# Fitting a minibinder to a methanol dehydrogenase

A site that mixes greasy and polar groups poses a double problem: a binder must cover the hydrocarbon without stranding groups that need hydrogen bonds. This site, on the NAD-dependent methanol dehydrogenase of Burkholderiales, was largely helical, with methionines, leucines and glycines lying among histidines and arginines. All structures and outcomes described here were computed, and none was measured.

Target sequence: MASAFNPPADGIGLDGLTRGWAHIERAMLNGSDAEARRQLMSASMQGAMAFQKGLGCVHSLSHSLGGINPRLHHGTLNAMFLPAVVRFNAEAESVQREDRLNRMAHAMGLSSGSDIPDAIRDMNARLNLPSGLAAMGVERAQFDAIISGALKDHCHATNPRLASAQDYEHILSTSL

Starting binder, a 73-residue helical miniprotein: QYEPITYQEFRDTFTRIALEAGADPDKIDEYLARLASALVLAGVTEEEFLEYFRNDEDEFLRDMFFTMMEALQ

Computed backbone of the complex, before any changes:
């Protein structure tokens, strides 16, 4: 039977992850590095096919917090939440069944999915991003409002593992 | 000195990547529509994407990469 185009979205996205991870630091730290920037753009477009599953807790939290303080940059918030959300999603049944984090780690040149959160945090530091939400002026007093907004956000329902208010509080606390 | 790429260059690059991955050429517009839908879920309209892309490519590139990492989970 002739194959139709239906390659797994994960395959295209994992190649994009490999290319993006290899070039993101060059692209961000040297604006004259046209090749690295072209590679990162191409990698990000490959990854857009993975968006078909929907987004999740990174975006439910960043949408909520960005609504409370519109001066906060959404991409920076996403970078702050991603390590903790990876750890939260590591316990998702679908993530474990499909070995998603180990496959991502391999694409990143890491030994294990458990290495991904620290690798992202270390990369964020090398990109000169804030060390956490506290460095961006976020305080624990805001958590209840942030959690309330995240629970109502449409991305909340599409995360691989449904987060409770207490799960969101833990993610916020470990992202400070 | 880096000049931001145009929306047409963005679409051409997306199309090339999709075709290299074996995409049906007749479905490229569907895949672009899926990208637009994902940007709406992230809170970005197509018009905001074009303006963001032209004015703040570094932040767009970084944000798209982190968004991809979330979506792969």
């Amino acid at each position: 039977m002739a194959s139709a185009f239906n390659p797994p979205a994960d395959g295209i996205g994992l190649d994009g992850l490999t290319r993006g991870w290899a070039h993101i630091e060059r692209a961000m730290l040297n604006g004259s590095d046209a090749e690295a920037r072209r590679q990162l753009m191409s990698a990000s477009m490959q990854g857009a096919m993975a968006f078909q599953k929907g987004l999740g807790c990174v975006h439910s939290l960043s949408h909520s917090l960005g609504g409370i303080n519109p001066r906060l940059h959404h991409g920076t918030l996403n970078a702050m939440f991603l390590p903790a959300v990876v750890r939260f999603n590591a316990e998702a049944e679908s993530v474990q069944r499909e070995d998603r984090l180990n496959r991502m780690a391999h694409a990143m040149g890491l030994s294990s999915g458990s290495d991904i959160p620290d690798a992202i945090r270390d990369m964020n530091a090398r990109l000169n991003l804030p060390s956490g939400l506290a460095a961006m002026g976020v305080e624990r007093a805001q958590f209840d409002a942030i959690i309330s907004g995240a629970l109502k956000d449409h991305c909340h329902a599409t995360n691989p593992r449904l987060a409770s208010a207490q799960d969101y509080e833990h993610i916020l606390s470990t992202s400070l | 000195q880096y000049e931001p790429i145009t929306y047409q260059e963005f679409r051409d690059t997306f199309t090339r990547i999709a075709l290299e991955a074996g995409a049906d050429p007749d479905k490229i517009d569907e895949y672009l529509a899926r990208l637009a839908s994902a940007l709406v879920l992230a809170g970005v309209t197509e018009e905001e994407f074009l303006e963001y892309f032209r004015n703040d490519e570094d932040e767009f590139l970084r944000d798209m990469f982190f968004t991809m990492m979330e979506a792969l989970q």

Each variant was made from the best design so far, the incumbent, and compared with it. All changes were to the binder.

## 1. I5V and R62T

Modelling placed I5V with R62T above the starting design. Binder R62, in helix 4, had hydrogen-bonded to target T76 and lain against L129, whereas threonine only grazed target M28. At loop position 5, valine loosened the contact with target M41. Binder F65 reached target M123, and a backbone hydrogen bond from binder L72 to target R100 appeared as one from binder A71 to target K53 vanished. These exchanges did not clearly explain the gain. Both changes were kept.

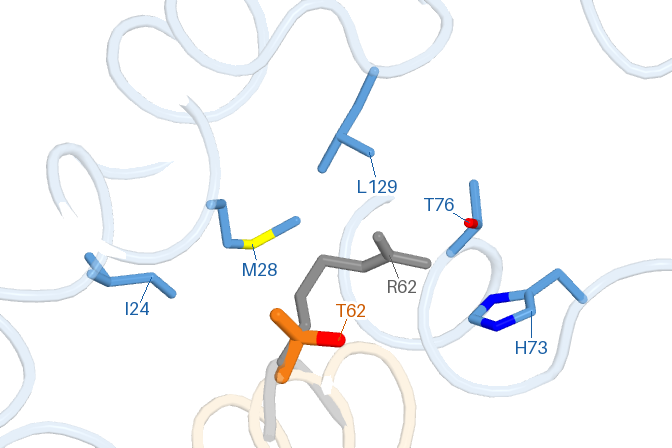
R62T near target M28, T76 and L129, with the old side chain gray, the new one orange and target residues blue. The close-ups each come from a single predicted structure, whose polar contacts are dashed; the description keeps to bonds found in a majority of the models.

## 2. Y2F, G43A, E59D and L72M

Together, Y2F, G43A, E59D and L72M weakened predicted affinity. In the incumbent, binder Y2 had rested on target R37, G43 had brushed target H63, and E59 had met target H73. Binder L72, ending helix 4, had nestled among target G13, L17, A50 and M104. The variant could not be placed reliably, so the responsible change remained unknown.

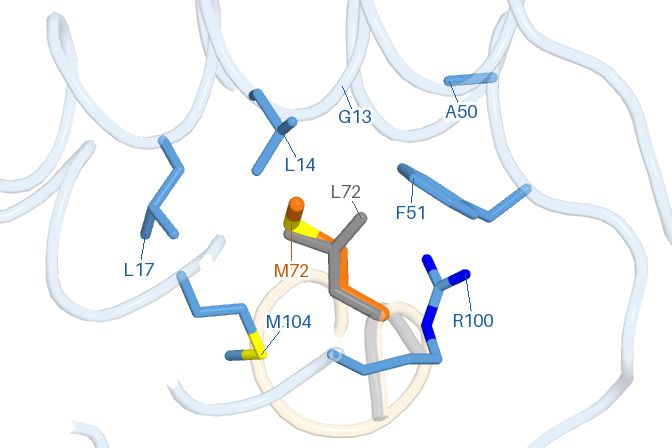
L72M among target G13, L17, A50 and M104.

## 3. E70D and L72G

For this binder, E70D with L72G was predicted to hinder binding severely. Binder E70, in helix 4, had hydrogen-bonded to target H59 and the backbone of G56, C57 and V58. Aspartate, one carbon shorter, might have fallen short of those partners, while glycine removed the leucine's hydrophobic bulk. With no dependable model of the complex, both explanations were conjecture.

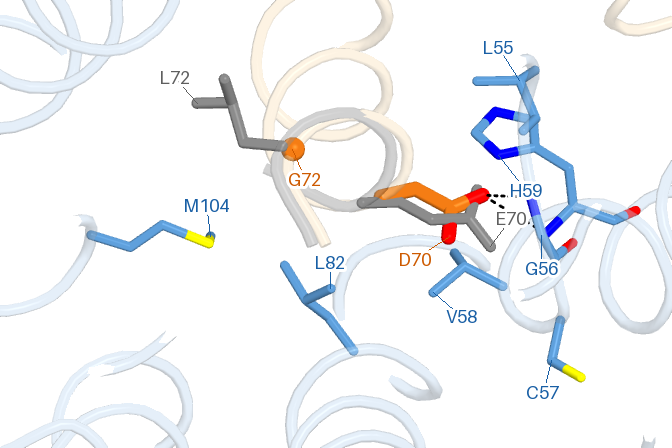
E70D and L72G, with target G56, C57, V58, H59 and M104.

## 4. L61M

The calculation put L61M above the incumbent. Methionine at this helix 4 position retained the leucine's contacts with target L40 and M41 and added a backbone hydrogen bond to target S44. Binder E57 also formed a salt bridge with target R37. A flexible, unbranched side chain may have let the helix settle better while still covering the hydrophobic patch. M61 was carried forward.

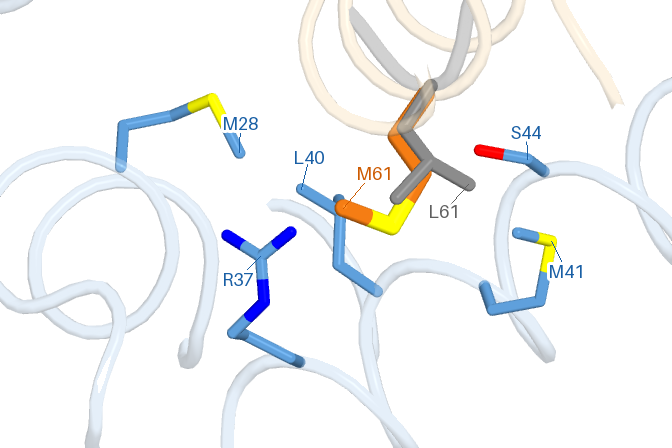
L61M beside target R37, L40, M41 and S44.

## 5. R34I, E59L, M69L and L72M

The set R34I, E59L, M69L and L72M sharply lowered predicted affinity. Binder M69, in helix 4, had spanned target L17, L82, M108 and I120, but leucine reached only L82. Binder M72 exchanged target L17 for L14. The hydrocarbon side chains at binder 34 and 59 gave up hydrogen bonds to target Q52 and H73, respectively. The binder also shifted, losing contacts with target M45 and M49, so no single cause stood out.

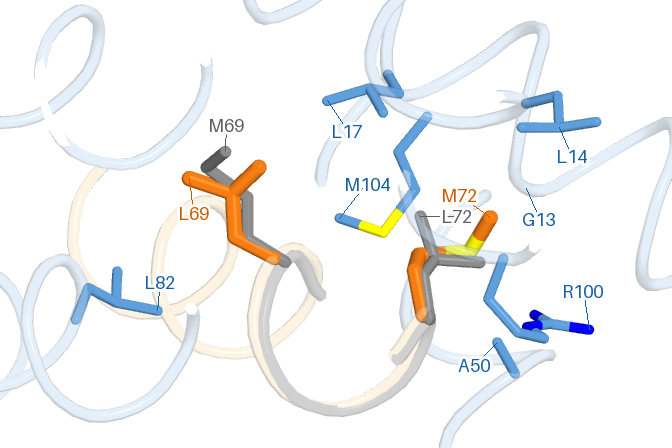
L72M and M69L near target L14, L17, L82 and M104.

## 6. F60D and F66I

F60D with F66I was computed to be a major hindrance to binding. Both helix 4 rings had covered nonpolar surface: F60 on target M41 and M45, and F66 on target A79, L82 and M123. No reliable binding geometry emerged. Burying a carboxylate against methionines would be costly, and isoleucine lacks a ring's reach, so either change could have been responsible.

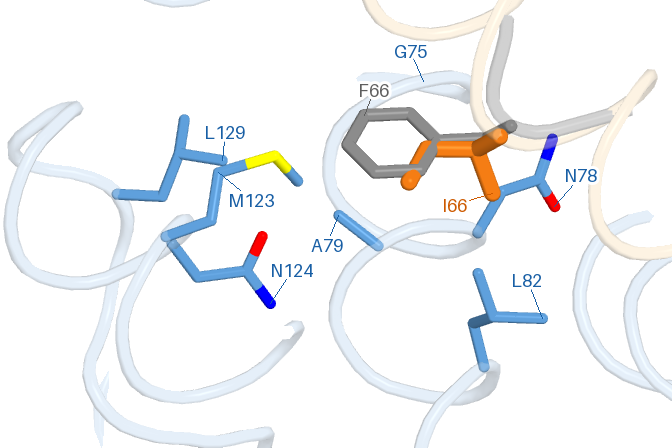
F66I facing target A79, L82 and M123.

## 7. M61N

Modelling placed M61N far below the incumbent. Methionine had covered target L40 and M41, and the asparagine variant yielded no trustworthy arrangement. Because this change stood alone, the loss belonged to position 61. A short amide probably covered the patch poorly and found little there to replace its hydrogen bonds with water.

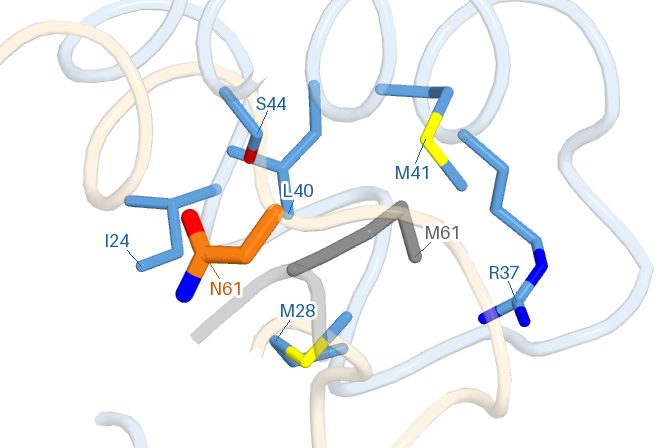
M61N laid onto the earlier design's pose, near target L40, M41 and S44.

## 8. E3P, D24N, V40G and T67S

Combining E3P, D24N, V40G and T67S greatly improved predicted affinity. In helix 4, binder T67 had leaned on target L55 and H59, whereas serine met F51 and hydrogen-bonded to H59. Losing a methyl group may have positioned the hydroxyl better. Of the three loop changes, those at 3 and 24 made no lasting target contact, and binder G40 merely skimmed target H74.

Elsewhere, binder I17 gained target Q46, binder A23 gained target M49, and binder R34 hydrogen-bonded to the backbone of target F51. Credit could not be divided, and all four changes entered the incumbent.

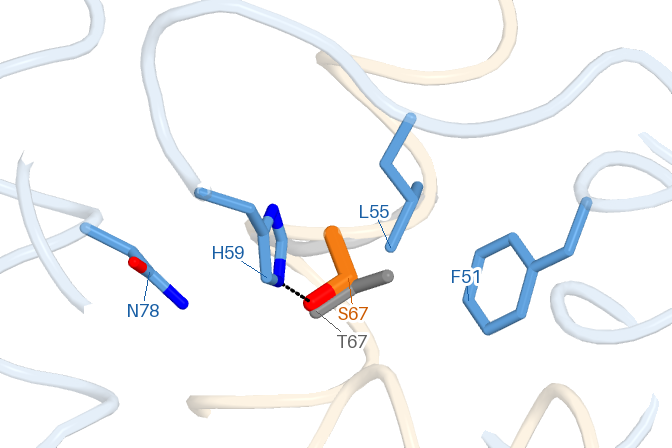
T67S beside target F51, L55 and H59.

## 9. M61A

M61A was predicted to hinder binding greatly. Alanine still touched target L40 but lost M41 and the backbone hydrogen bond to S44. Binder I17, F53 and E57 also shed contacts. Alanine is nonpolar and favors helices, so the result suggested that position 61 also needed length, which leucine and methionine supplied and asparagine and alanine did not.

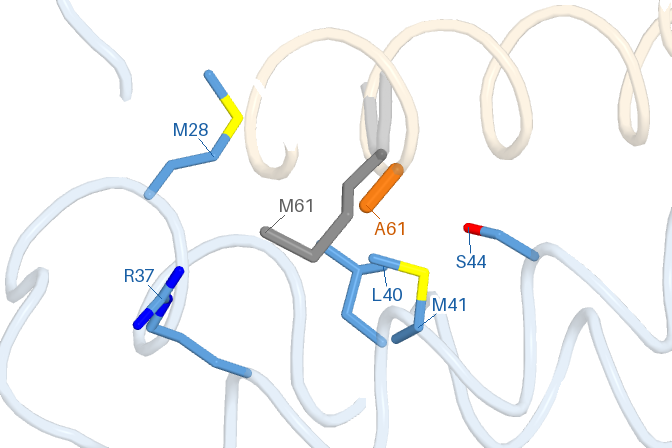
M61A near target L40, M41 and S44.

## 10. M68V and L72Q

The calculation left M68V with L72Q well below the incumbent. In helix 4, valine kept the methionine's contacts with target L17 and G47 but missed G16. Glutamine added a hydrogen bond to target R100 but lost L17, and binder R34 and Q73 each lost a hydrogen bond. The new polar contact apparently could not offset these losses.

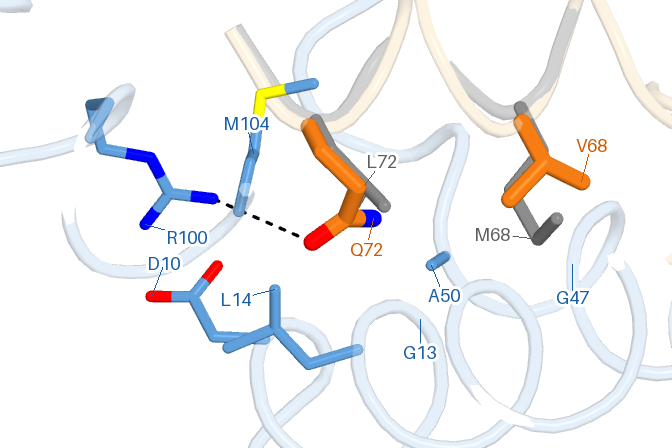
L72Q and M68V near target G13, G47, R100 and M104.

## 11. L35M and F60W

L35M with F60W cut predicted affinity substantially. In helix 2, methionine kept the leucine's contact with target A48 and added M45. Tryptophan, although larger than phenylalanine, held only target M41 and lost M45, as did binder F53. The two new side chains may have crowded the packing around that target methionine.

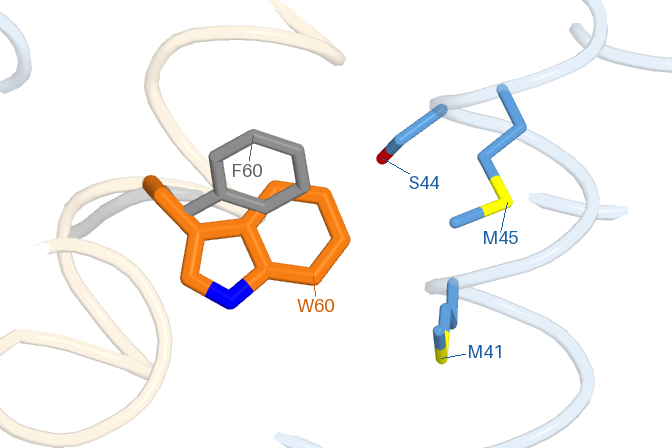
F60W beside target M41, S44 and M45.

## 12. L39S

L39S was expected to impair binding severely. The helix 2 leucine had only brushed target H74, and serine made no persistent contact. Binder I17 lost target Q46, and binder R34 lost its bond to the backbone of target F51. So slight a direct contact hardly explained the result, and the leucine may instead have supported the binder's own fold.

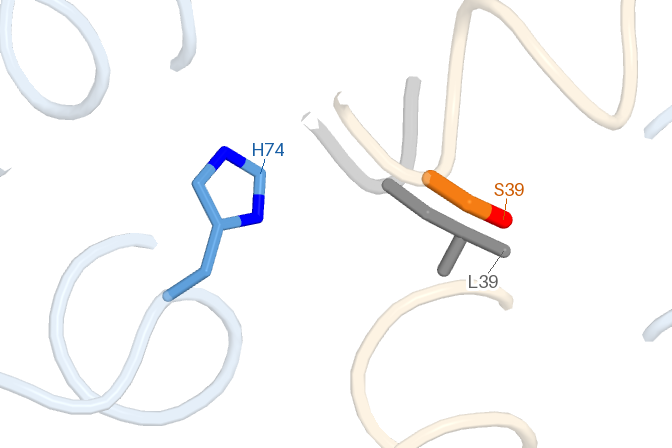
L39S near target H74.

## 13. Q8E, A38E, F53L and D63E

Modelling placed Q8E, A38E, F53L and D63E, taken together, far below the incumbent. Binder position 8 stayed clear of the target. In helix 2, E38 kept target F51 and reached L55 but lost alanine's backbone hydrogen bond to H59. In helix 3, L53 lost the ring's contacts with target M41 and M45. The longer acid at binder 63 kept its bond to target N78 but exchanged H74 for H59. Both lost packing and rearranged hydrogen bonds could have contributed.

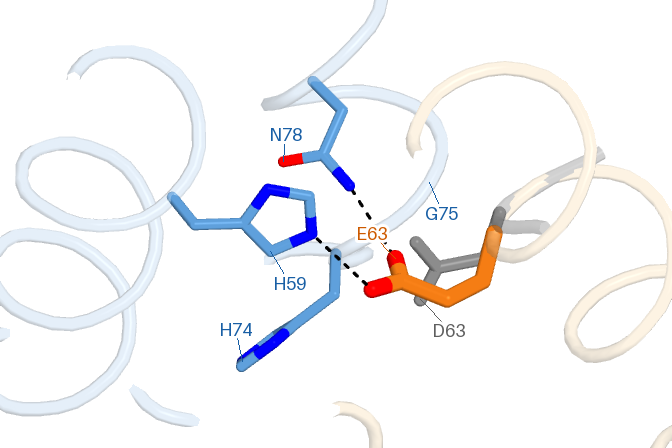
D63E among target H59, H74, G75 and N78.

## 14. F60Q and M64R

F60Q with M64R weakened predicted affinity considerably. Glutamine lost the ring's hold on target M41 and M45. Binder M64, in helix 4, had fitted against target S44, A48 and F51, whereas arginine only grazed S44 and F51. The binder moved, its N-terminal loop meeting target R37 and R38 as helix 1 lost contacts with target M45 and A48. Polar and charged groups probably suited this greasy surface poorly.

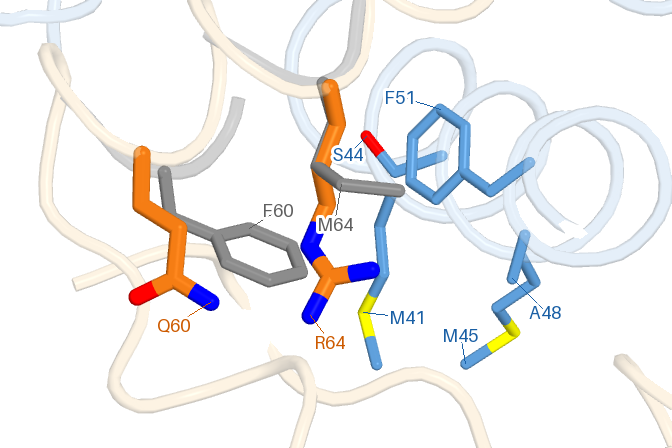
M64R and F60Q facing target M41, M45, A48 and F51.

## 15. Y2F, F60E, F65M and L72Y

For this binder, Y2F, F60E, F65M and L72Y together were predicted to hinder binding strongly. Binder F2 added target R37 and R38 to its contact with M41, but E60 left target M41 and M45 to hydrogen-bond with H73. In helix 4, M65 kept target L17, G20 and W21 but lost the ring's contacts with I24 and L40. Binder Y72 lay against target R100 and lost G13 and L17. The new contacts seemingly did not repay the hydrophobic coverage surrendered.

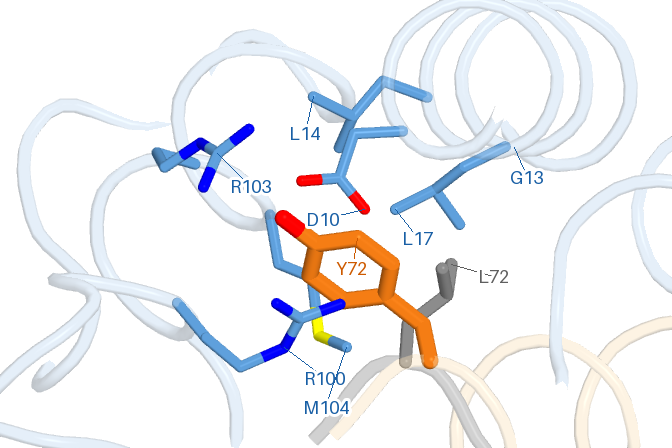
L72Y near target G13, L17, R100 and M104.

## The resulting design

Variant 8 was the best overall, carrying E3P, I5V, D24N, V40G, L61M, R62T and T67S. It was predicted to bind far better than the starting design, and its interface was modelled with confidence.

Final sequence: QYPPVTYQEFRDTFTRIALEAGANPDKIDEYLARLASALGLAGVTEEEFLEYFRNDEDEFMTDMFFSMMEALQ

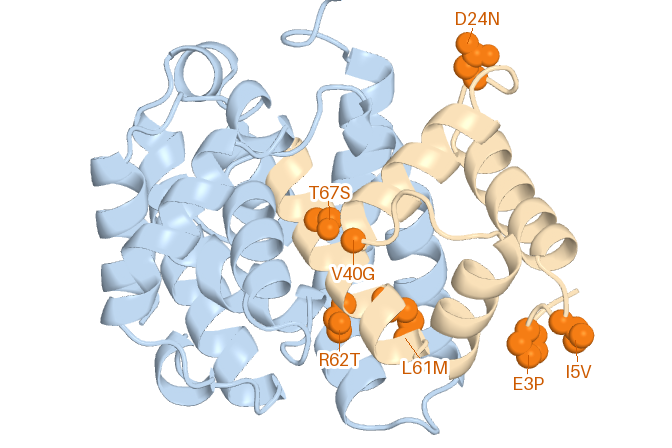
The whole final complex, with the target pale blue, the binder pale orange and side chains differing from the start as orange spheres.

## What the predictions favored

Helix 4 carried most of the interface. The clearest predicted preference was for a long, nonpolar side chain at binder 61, over target L40 and M41, with methionine ahead of leucine. The best design also placed binder F53 and F60 over target M41 and M45, and filled neighboring hydrophobic surfaces with M64, F65, F66, M68, M69 and L72. Every variant altering F60 or L72 fared worse, although always with other changes present.

Polar groups were favored where they had partners: binder E70 at target G56 to H59, a small hydroxyl at binder 67 by target H59, binder D63 at target H74 and N78, and binder R34 at target F51 and Q52. Binder E57 and D58 paired with target R37.

The predictions argued against shortening the hydrophobic anchors, making them polar, or trading their packing for a hydrogen bond. They also favored keeping binder L39, even though it scarcely met the target.